The binder covers a surface of the rhodanese domain-containing protein from Sulfurovum sp. bin170 where a loop rich in aromatic residues lies beside a helix. The binder is a helical miniprotein of 85 residues, and the target sequence may represent a single domain. All structures and binding effects here are computed, not measured.

Target: MNKLLFGLLFISSTLFAEITHIEATPKFIKETKLKIIDIRTETEWVTHGIIKNAFLLTFFDRFGNYDIDVFTKKLDNIIDKGEKFAIICHVGSRTKMLSNLLGKKMNYNVVDLKGGMVQLIKKGYKPTFPSLSISQK

Starting binder: DIELLMQKEAVYAALEKYIGSDETINKYKDKFSPEDLKEYLRLRSEFKRYAKLYESGKYTDEQFLKELKRIREKLKAIFDRADAQ

A model of the two together, with the target as the first chain:
């Protein structure tokens, strides 16, 4: 009787996903083996540049709309189950919010890069610019 | 609710970026129709009014988000027209 109860309690123990907040620095970008997801908009990637080899996956459109189910389906094609990954946005505000949702509600192991691309570039990182589609008028 | 608070913060930040500065007007002034510029300025005034009401405690998070979403939809229509030019 008590052995089954202990087994149930042990099985029902849940491990919360780890949410880590670290400063966005050139040293981290150079040394990390984590996949980096850039959650900014296409306009932001083109205008301000990206981290080399970053995965480009918009979460919030420019008006703050999102679809968490669409985003996570695409994210799961990039990362394996349980794989720790980093997320970055422009100034860190969007990834602070998204890391909370991904980690607490959806059990992802996420690293939020505080300060975003602005801080990273200010600290000396040289961004790469993706190919442009130029609208001709 | 994590999503309610996230939606409120995300929509507020987006609107503040697109309504809160003369930088946006300077970028888009030649792309807005006169009617859309007038509506943009009206939405800017409305956003500031609701932000003050919320800060004063007169709106709940849900009530504030509802008004922000309404402003966002109108603003999106204006920017979609401007970007199509």
């Amino acid at each position: 009787m008590n052995k089954l109860l202990f087994g149930l309690l042990f099985i029902s123990s849940t491990l919360f996903a780890e949410i880590t907040h670290i400063e966005a620095t050139p040293k981290f970008i150079k040394e990390t083996k984590l996949k980096i997801i850039d959650i900014r908009t296409e306009t932001e990637w083109v205008t301000h540049g990206i981290i080399k080899n970053a995965f480009l996956l918009t979460f919030f459109d420019r008006f703050g709309n999102y679809d968490i189910d669409v985003f996570t389906k695409k994210l799961d094609n990039i990362i394996d189950k349980g794989e720790k990954f980093a997320i970055i946005c422009h100034v860190g505000s969007r990834t602070k919010m998204l890391s909370n949702l991904l980690g607490k509600k959806m059990n992802y192991n996420v690293v939020d890069l505080k300060g975003g691309m602005v801080q990273l570039i200010k600290k000396g990182y040289k961004p790469t610019f993706p190919s442009l589609s130029i609208s001709q008028k | 609710d994590i999503e309610l608070l996230m939606q409120k913060e995300a929509v507020y930040a987006a609107l503040e970026k697109y309504i809160g500065s003369d930088e946006t007007i300077n970028k888009y002034k030649d792309k807005f129709s006169p009617e859309d510029l007038k509506e943009y300025l009206r939405l800017r005034s409305e956003f500031k009014r609701y932000a003050k009401l919320y800060e004063s405690g007169k709106y709940t998070d849900e009530q504030f988000l509802k008004e922000l979403k309404r402003i966002r939809e109108k603003l999106k229509a204006i920017f979609d027209r401007a970007d199509a030019q």

Initially, binder helix 1 lies against target F59, F60, F63 and Y66 in the loop, and M97, L101 and K104 in the helix. Binder helix 4 meets target R62, F63 and N65. Each design edits the running best, beginning with this one.

## Design 1

If I to V at position 2 and A to I at position 14 are applied, predicted binding falls sharply. No reliable pose emerges. Both sites are in helix 1: valine shortens the reach toward target L101 and K104, while isoleucine may crowd target F63.

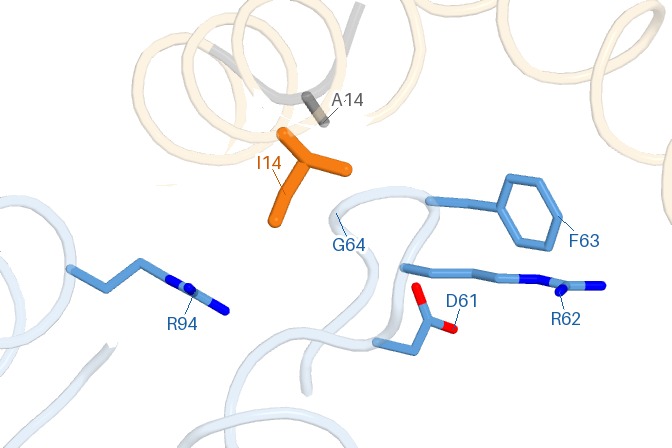
A to I at position 14 near target R62 and F63, with the old side chain gray, the new one orange and target residues blue. Dashes in these pictures mark polar contacts in a single prediction; the text counts only contacts that most of the models share.

## Design 2

Swapping in Q to E at position 7, K to R at position 17 and D to T at position 83 leaves a much weaker predicted binder. Its placement is uncertain. Binder Q7 originally hydrogen-bonds to target Y66, and threonine cannot replace D83's salt bridge with target R62, which may contribute.

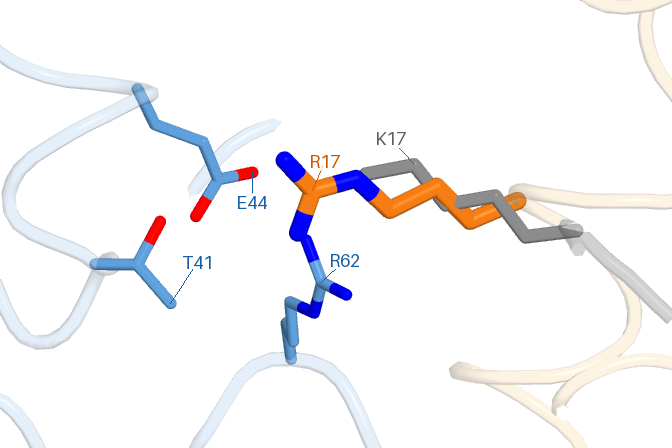
K to R at position 17, with target T41, E44 and R62.

## Design 3

V to I at position 11 and A to W at position 13: predicted binding improves over the running best. Binder I11 only grazes target F63, and W13 has no steady contact. Binder I19 replaces Y18 against target F63, and binder E3 loses its hydrogen bond to target Y66. These shifts do not clearly explain the gain. Both edits carry forward.

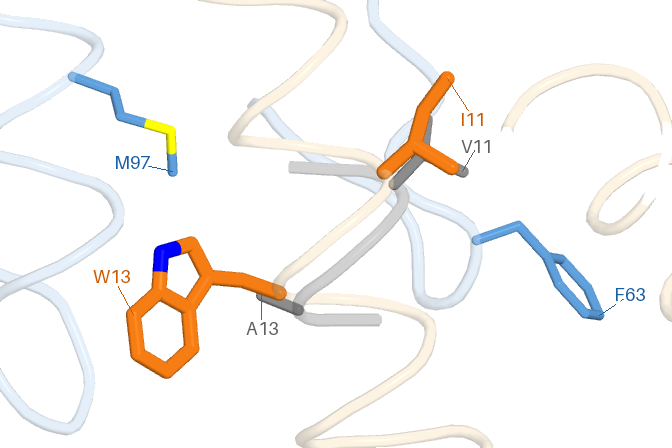
A to W at position 13 and V to I at position 11, with target F63 and M97.

## Design 4

With I to P at position 19 and R to V at position 72, computed affinity is down. Proline, a poor helix former, keeps little of isoleucine's contact with target F63. Valine in helix 4 still meets that ring but lacks arginine's hydrogen bond to target N65. Either loss could matter.

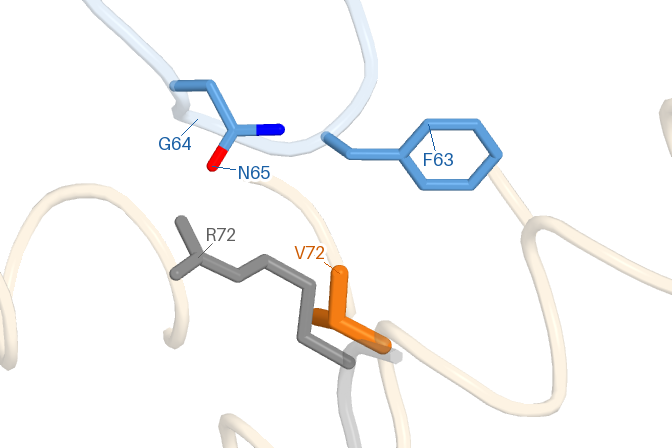
R to V at position 72, with target F63, G64 and N65.

## Design 5

If Q to K at position 7 and I to L at position 25 are applied, predicted binding stays about flat. Lysine rests against target Y66 as glutamine does, and position 25, in helix 2, stays off the interface. Binder I19 and F79 gain contact with target R62, but the running best stands.

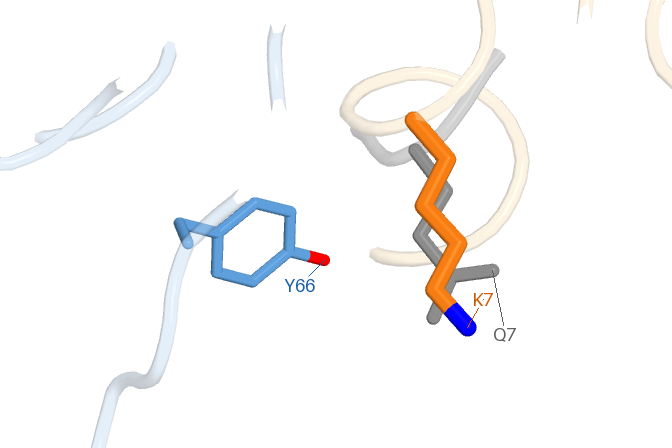
Q to K at position 7, beside target Y66.

## Design 6

Introducing E to K at position 9, I to F at position 11 and F to Y at position 79 gives a far weaker predicted binder. No dependable pose is found. Binder E9 previously meets target M97, and the other two sites adjoin target F63, where added bulk or a hydroxyl may fit poorly.

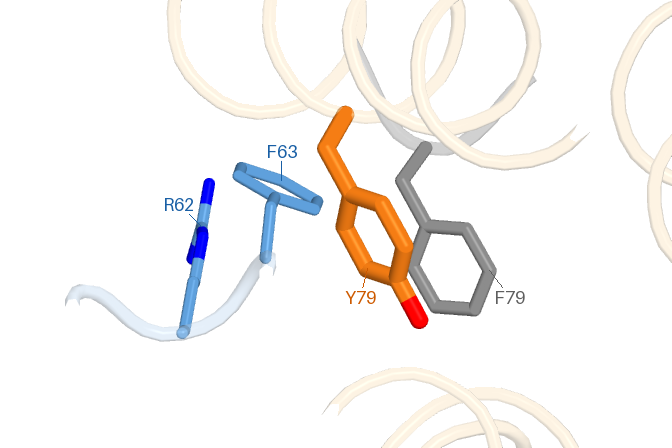
F to Y at position 79, with target R62 and F63.

## Design 7

A to W at position 14 and F to S at position 79: predicted binding deteriorates greatly versus the running best. The pose becomes uncertain. Both original residues contact target F63, so tryptophan may overfill one side while serine strips hydrophobic cover from another.

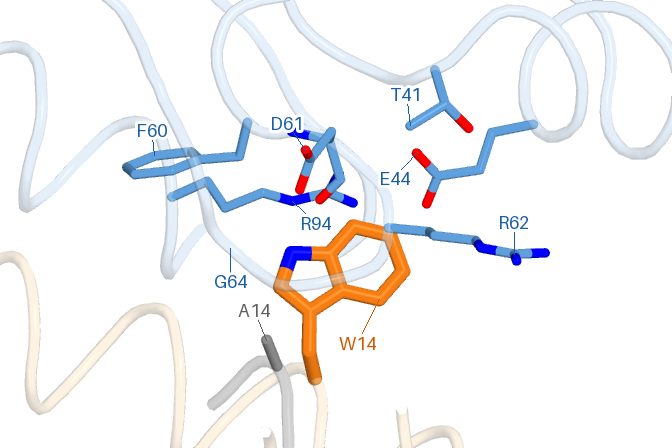
A to W at position 14, with target F60, D61, R62 and R94.

## Design 8

For L to V at position 4, K to T at position 17 and I to L at position 19, computed affinity drops. Positions 4 and 17 lack steady contacts throughout. Leucine gives up I19's contact with target F63, which binder Y18 takes over, and binder Y28 loses a hydrogen bond to target R62. That rearrangement may be costly.

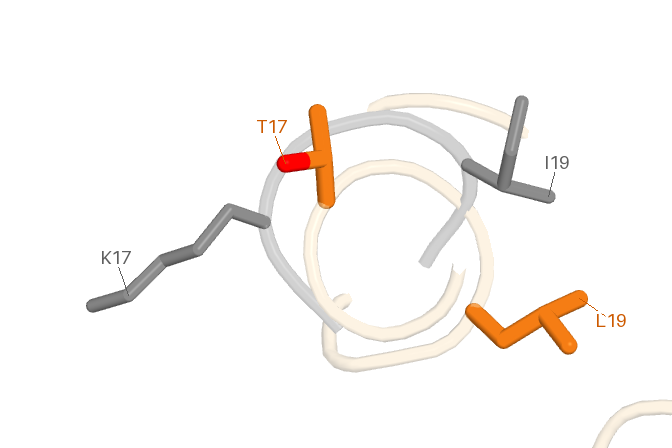
I to L at position 19 and K to T at position 17, with the old binder laid onto the new pose and no target residue close enough to draw.

## Design 9

If M to R at position 6, Y to N at position 18 and L to E at position 75 are applied, predicted binding goes down steeply. The binder cannot be placed reliably. Its M6 normally nestles among target F59, F60, Y66, M97 and L101, a hydrophobic pocket that probably disfavors charge. Glutamate also brings charge near target F63.

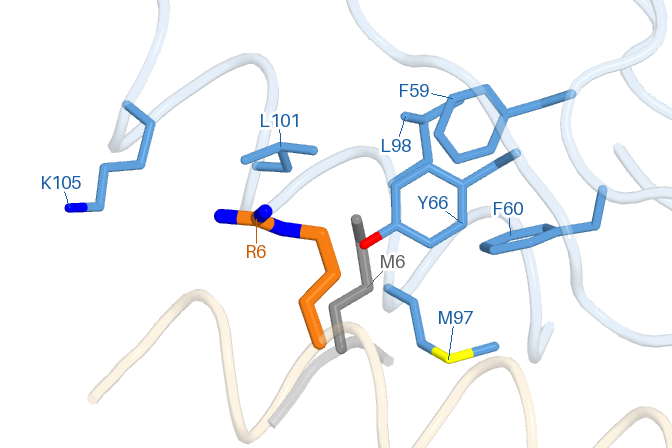
M to R at position 6, laid onto the earlier pose, with target F59, F60, Y66, M97 and L101.

## Design 10

Swapping in Y to N at position 18 and R to K at position 49 leaves a roughly equal predicted binder. Asparagine trades tyrosine's hydrogen bonds with target E44 and R94 for bonds with target R62, while position 49 remains out of contact. This tolerance points toward the other two edits in design 9. The running best is unchanged.

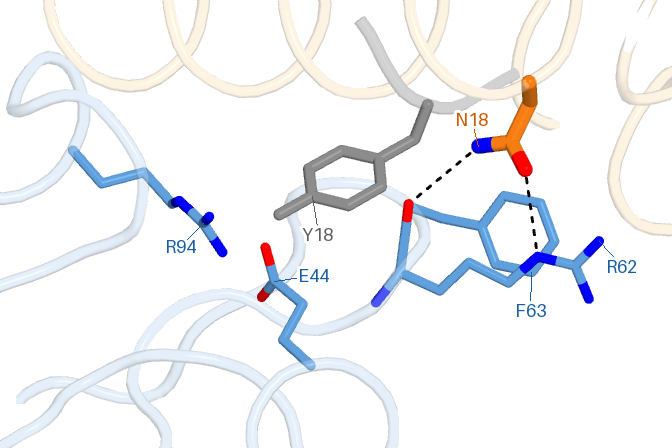
Y to N at position 18, with target E44, R62, F63 and R94.

## Design 11

E to S at position 9, R to L at position 72 and F to D at position 79: predicted binding falls far below the running best. No trustworthy pose remains. Serine offers target M97 less surface, leucine cannot hydrogen-bond to target N65, and aspartate replaces a ring beside target F63 with a charge. Their shares are unresolved.

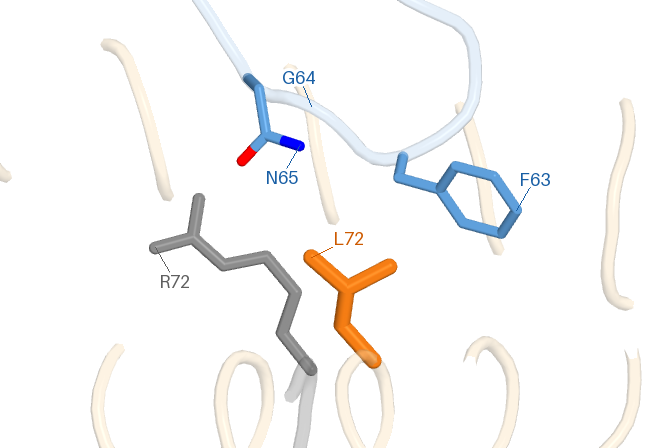
R to L at position 72, with target F63, G64 and N65.

## Design 12

With M to N at position 6 and R to Y at position 72, computed affinity is sharply down. The pose is unreliable. Short, polar asparagine probably suits the target's hydrophobic pocket poorly, and tyrosine may not reproduce arginine's contacts with target F63 and N65.

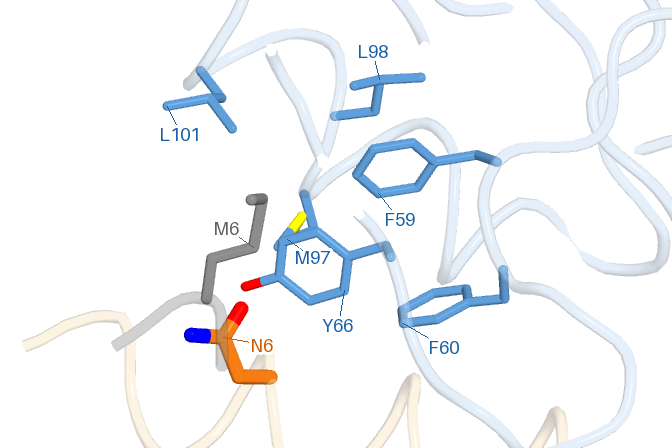
M to N at position 6, with target F59, F60, Y66, M97 and L101.

## Design 13

If I to M at position 2 and A to G at position 10 are applied, predicted binding rises greatly. Flexible methionine contacts target N100, L101 and K105, where isoleucine meets N100, K104 and K105. Glycine barely reaches target F60, but binder W13 now lies against that ring, perhaps because removing a methyl group permits a closer approach. Both edits carry forward.

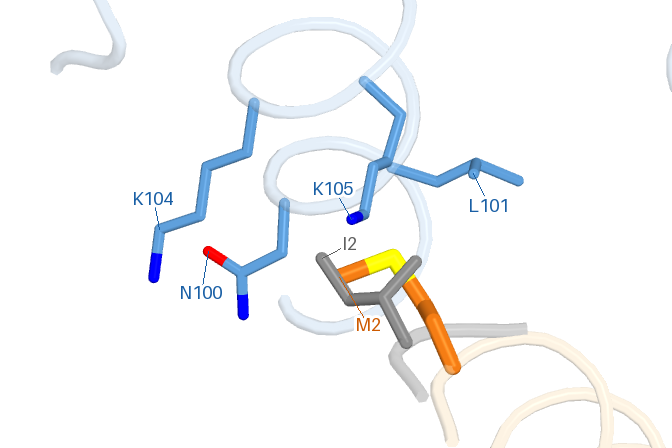
I to M at position 2, with target N100, L101, K104 and K105.

## Design 14

Substituting M to V at position 6 and W to K at position 13 makes a much weaker predicted binder. No pose is well supported. Valine is hydrophobic but probably too short for methionine's pocket, and lysine lacks the broad ring that covers target F60 and R94.

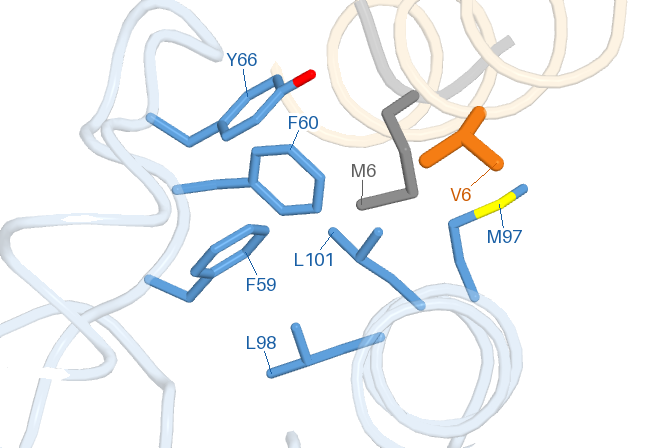
M to V at position 6, laid onto the earlier pose, with target F59, F60, Y66, M97 and L101.

## Design 15

Q to Y at position 7 and F to M at position 79: predicted binding deteriorates sharply versus the running best. The new side chains still meet target Y66 and F63, respectively. Binder M6 loses target L101 and binder I19 loses target R62, suggesting a shifted fit, though this hardly explains so large a drop.

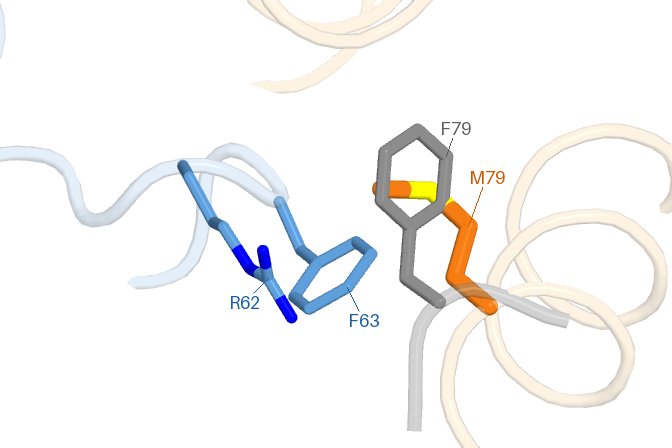
F to M at position 79, with target R62 and F63.

## Design 16

For G to D at position 10, I to V at position 11 and Y to E at position 18, computed affinity plunges. Placement is uncertain. Aspartate may crowd target F60 and G64, and glutamate puts negative charge where tyrosine touches target E44. Valine merely restores the starting residue.

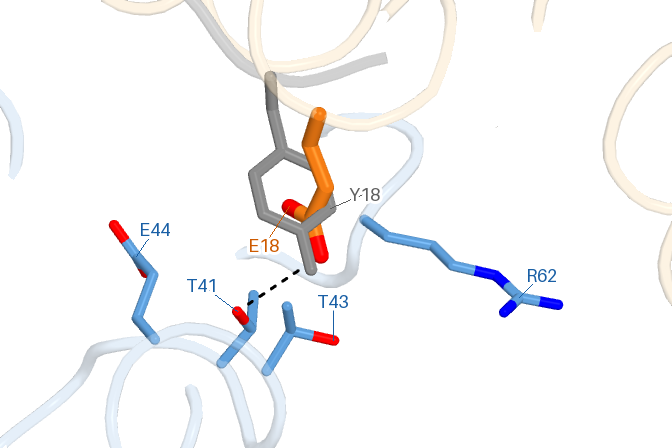
Y to E at position 18, with target T41, T43, E44 and R62.

## Design 17

If Y to S at position 18 and K to L at position 27 are applied, predicted binding goes down. Serine loses tyrosine's contacts, including hydrogen bonds to target T41 and T43, and leucine loses a faint contact with T43. Binder I19 and Y28 also release target R62, so this edge appears to loosen.

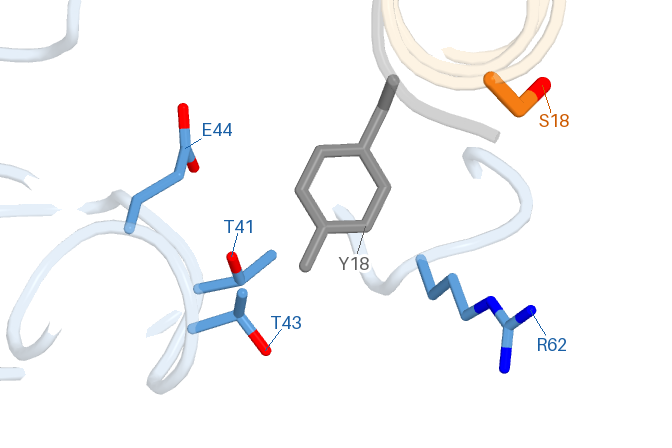
Y to S at position 18, with target T41, T43, E44 and R62.

## Design 18

Swapping in E to K at position 9 and Y to L at position 18 leaves a stronger predicted binder. Lysine keeps contact with target M97 and adds a hydrogen bond to target S93. Leucine abandons tyrosine's polar contacts and replaces binder I19 against target F63, a plausible hydrophobic match. Binder R72 gains a hydrogen bond to that residue's backbone. Both edits carry forward.

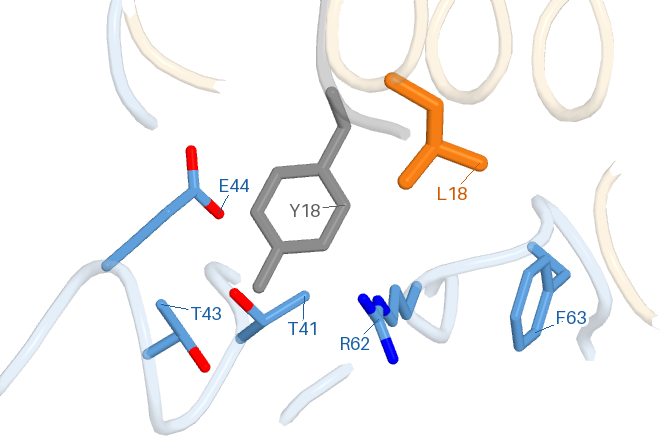
Y to L at position 18, with target T41, T43, R62 and F63.

## Design 19

L to K at position 5, K to V at position 9 and K to V at position 17: predicted binding improves over the running best. Positions 5 and 9 still contact target M97, although the bond to target S93 disappears, as does position 17's faint contact with target E44. Binder W13 gains target D61 and L18 gains target R62, which may outweigh binder F79 leaving target F63. All three edits are kept.

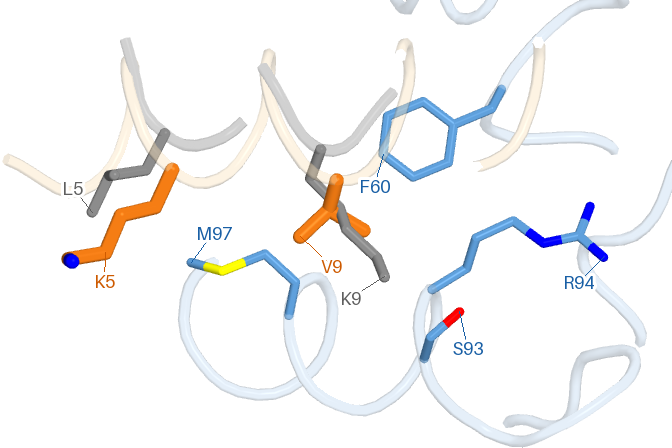
K to V at position 9 and L to K at position 5, with target F60, S93, R94 and M97.

## What the predictions favor

Design 19 is the best overall, with a confidently modelled interface and far better predicted binding than the start.

Final binder: DMELKMQKVGIYWALEVLIGSDETINKYKDKFSPEDLKEYLRLRSEFKRYAKLYESGKYTDEQFLKELKRIREKLKAIFDRADAQ

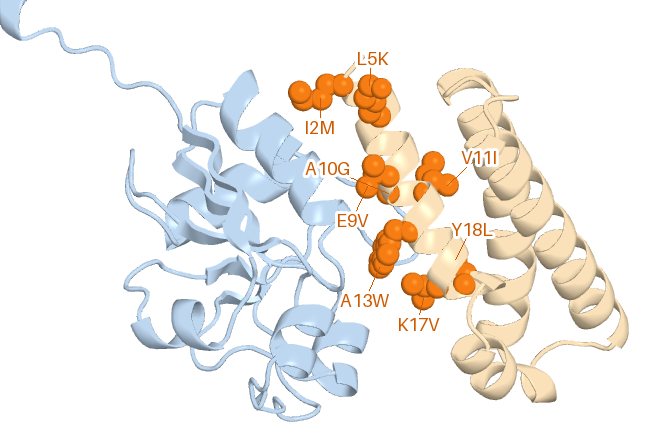
The final complex, with the target pale blue, the binder pale orange and side chains that differ from the start as orange spheres.

The predictions favor a long, flexible, hydrophobic side chain at binder position 6, filling the pocket of target F59, F60, Y66, M97 and L101. Binder M2, K5 and V9 extend coverage along the target helix, while W13 covers target F60, with small G10 nearby. Target F63 is enclosed by binder A14, L18, R72 and K76. Polar anchors come from binder R72 to target N65 and the F63 backbone, and from binder Y28 and D83 to target R62.

Because edits always come in groups, individual preferences remain inferences. The predictions argue against charged or shorter residues at binder position 6, bulk at 14, acidic residues at 10 or 18, and replacing R72. They also favor keeping binder F79: every design that changes it fares far worse, even though it has no steady target contact in the final model.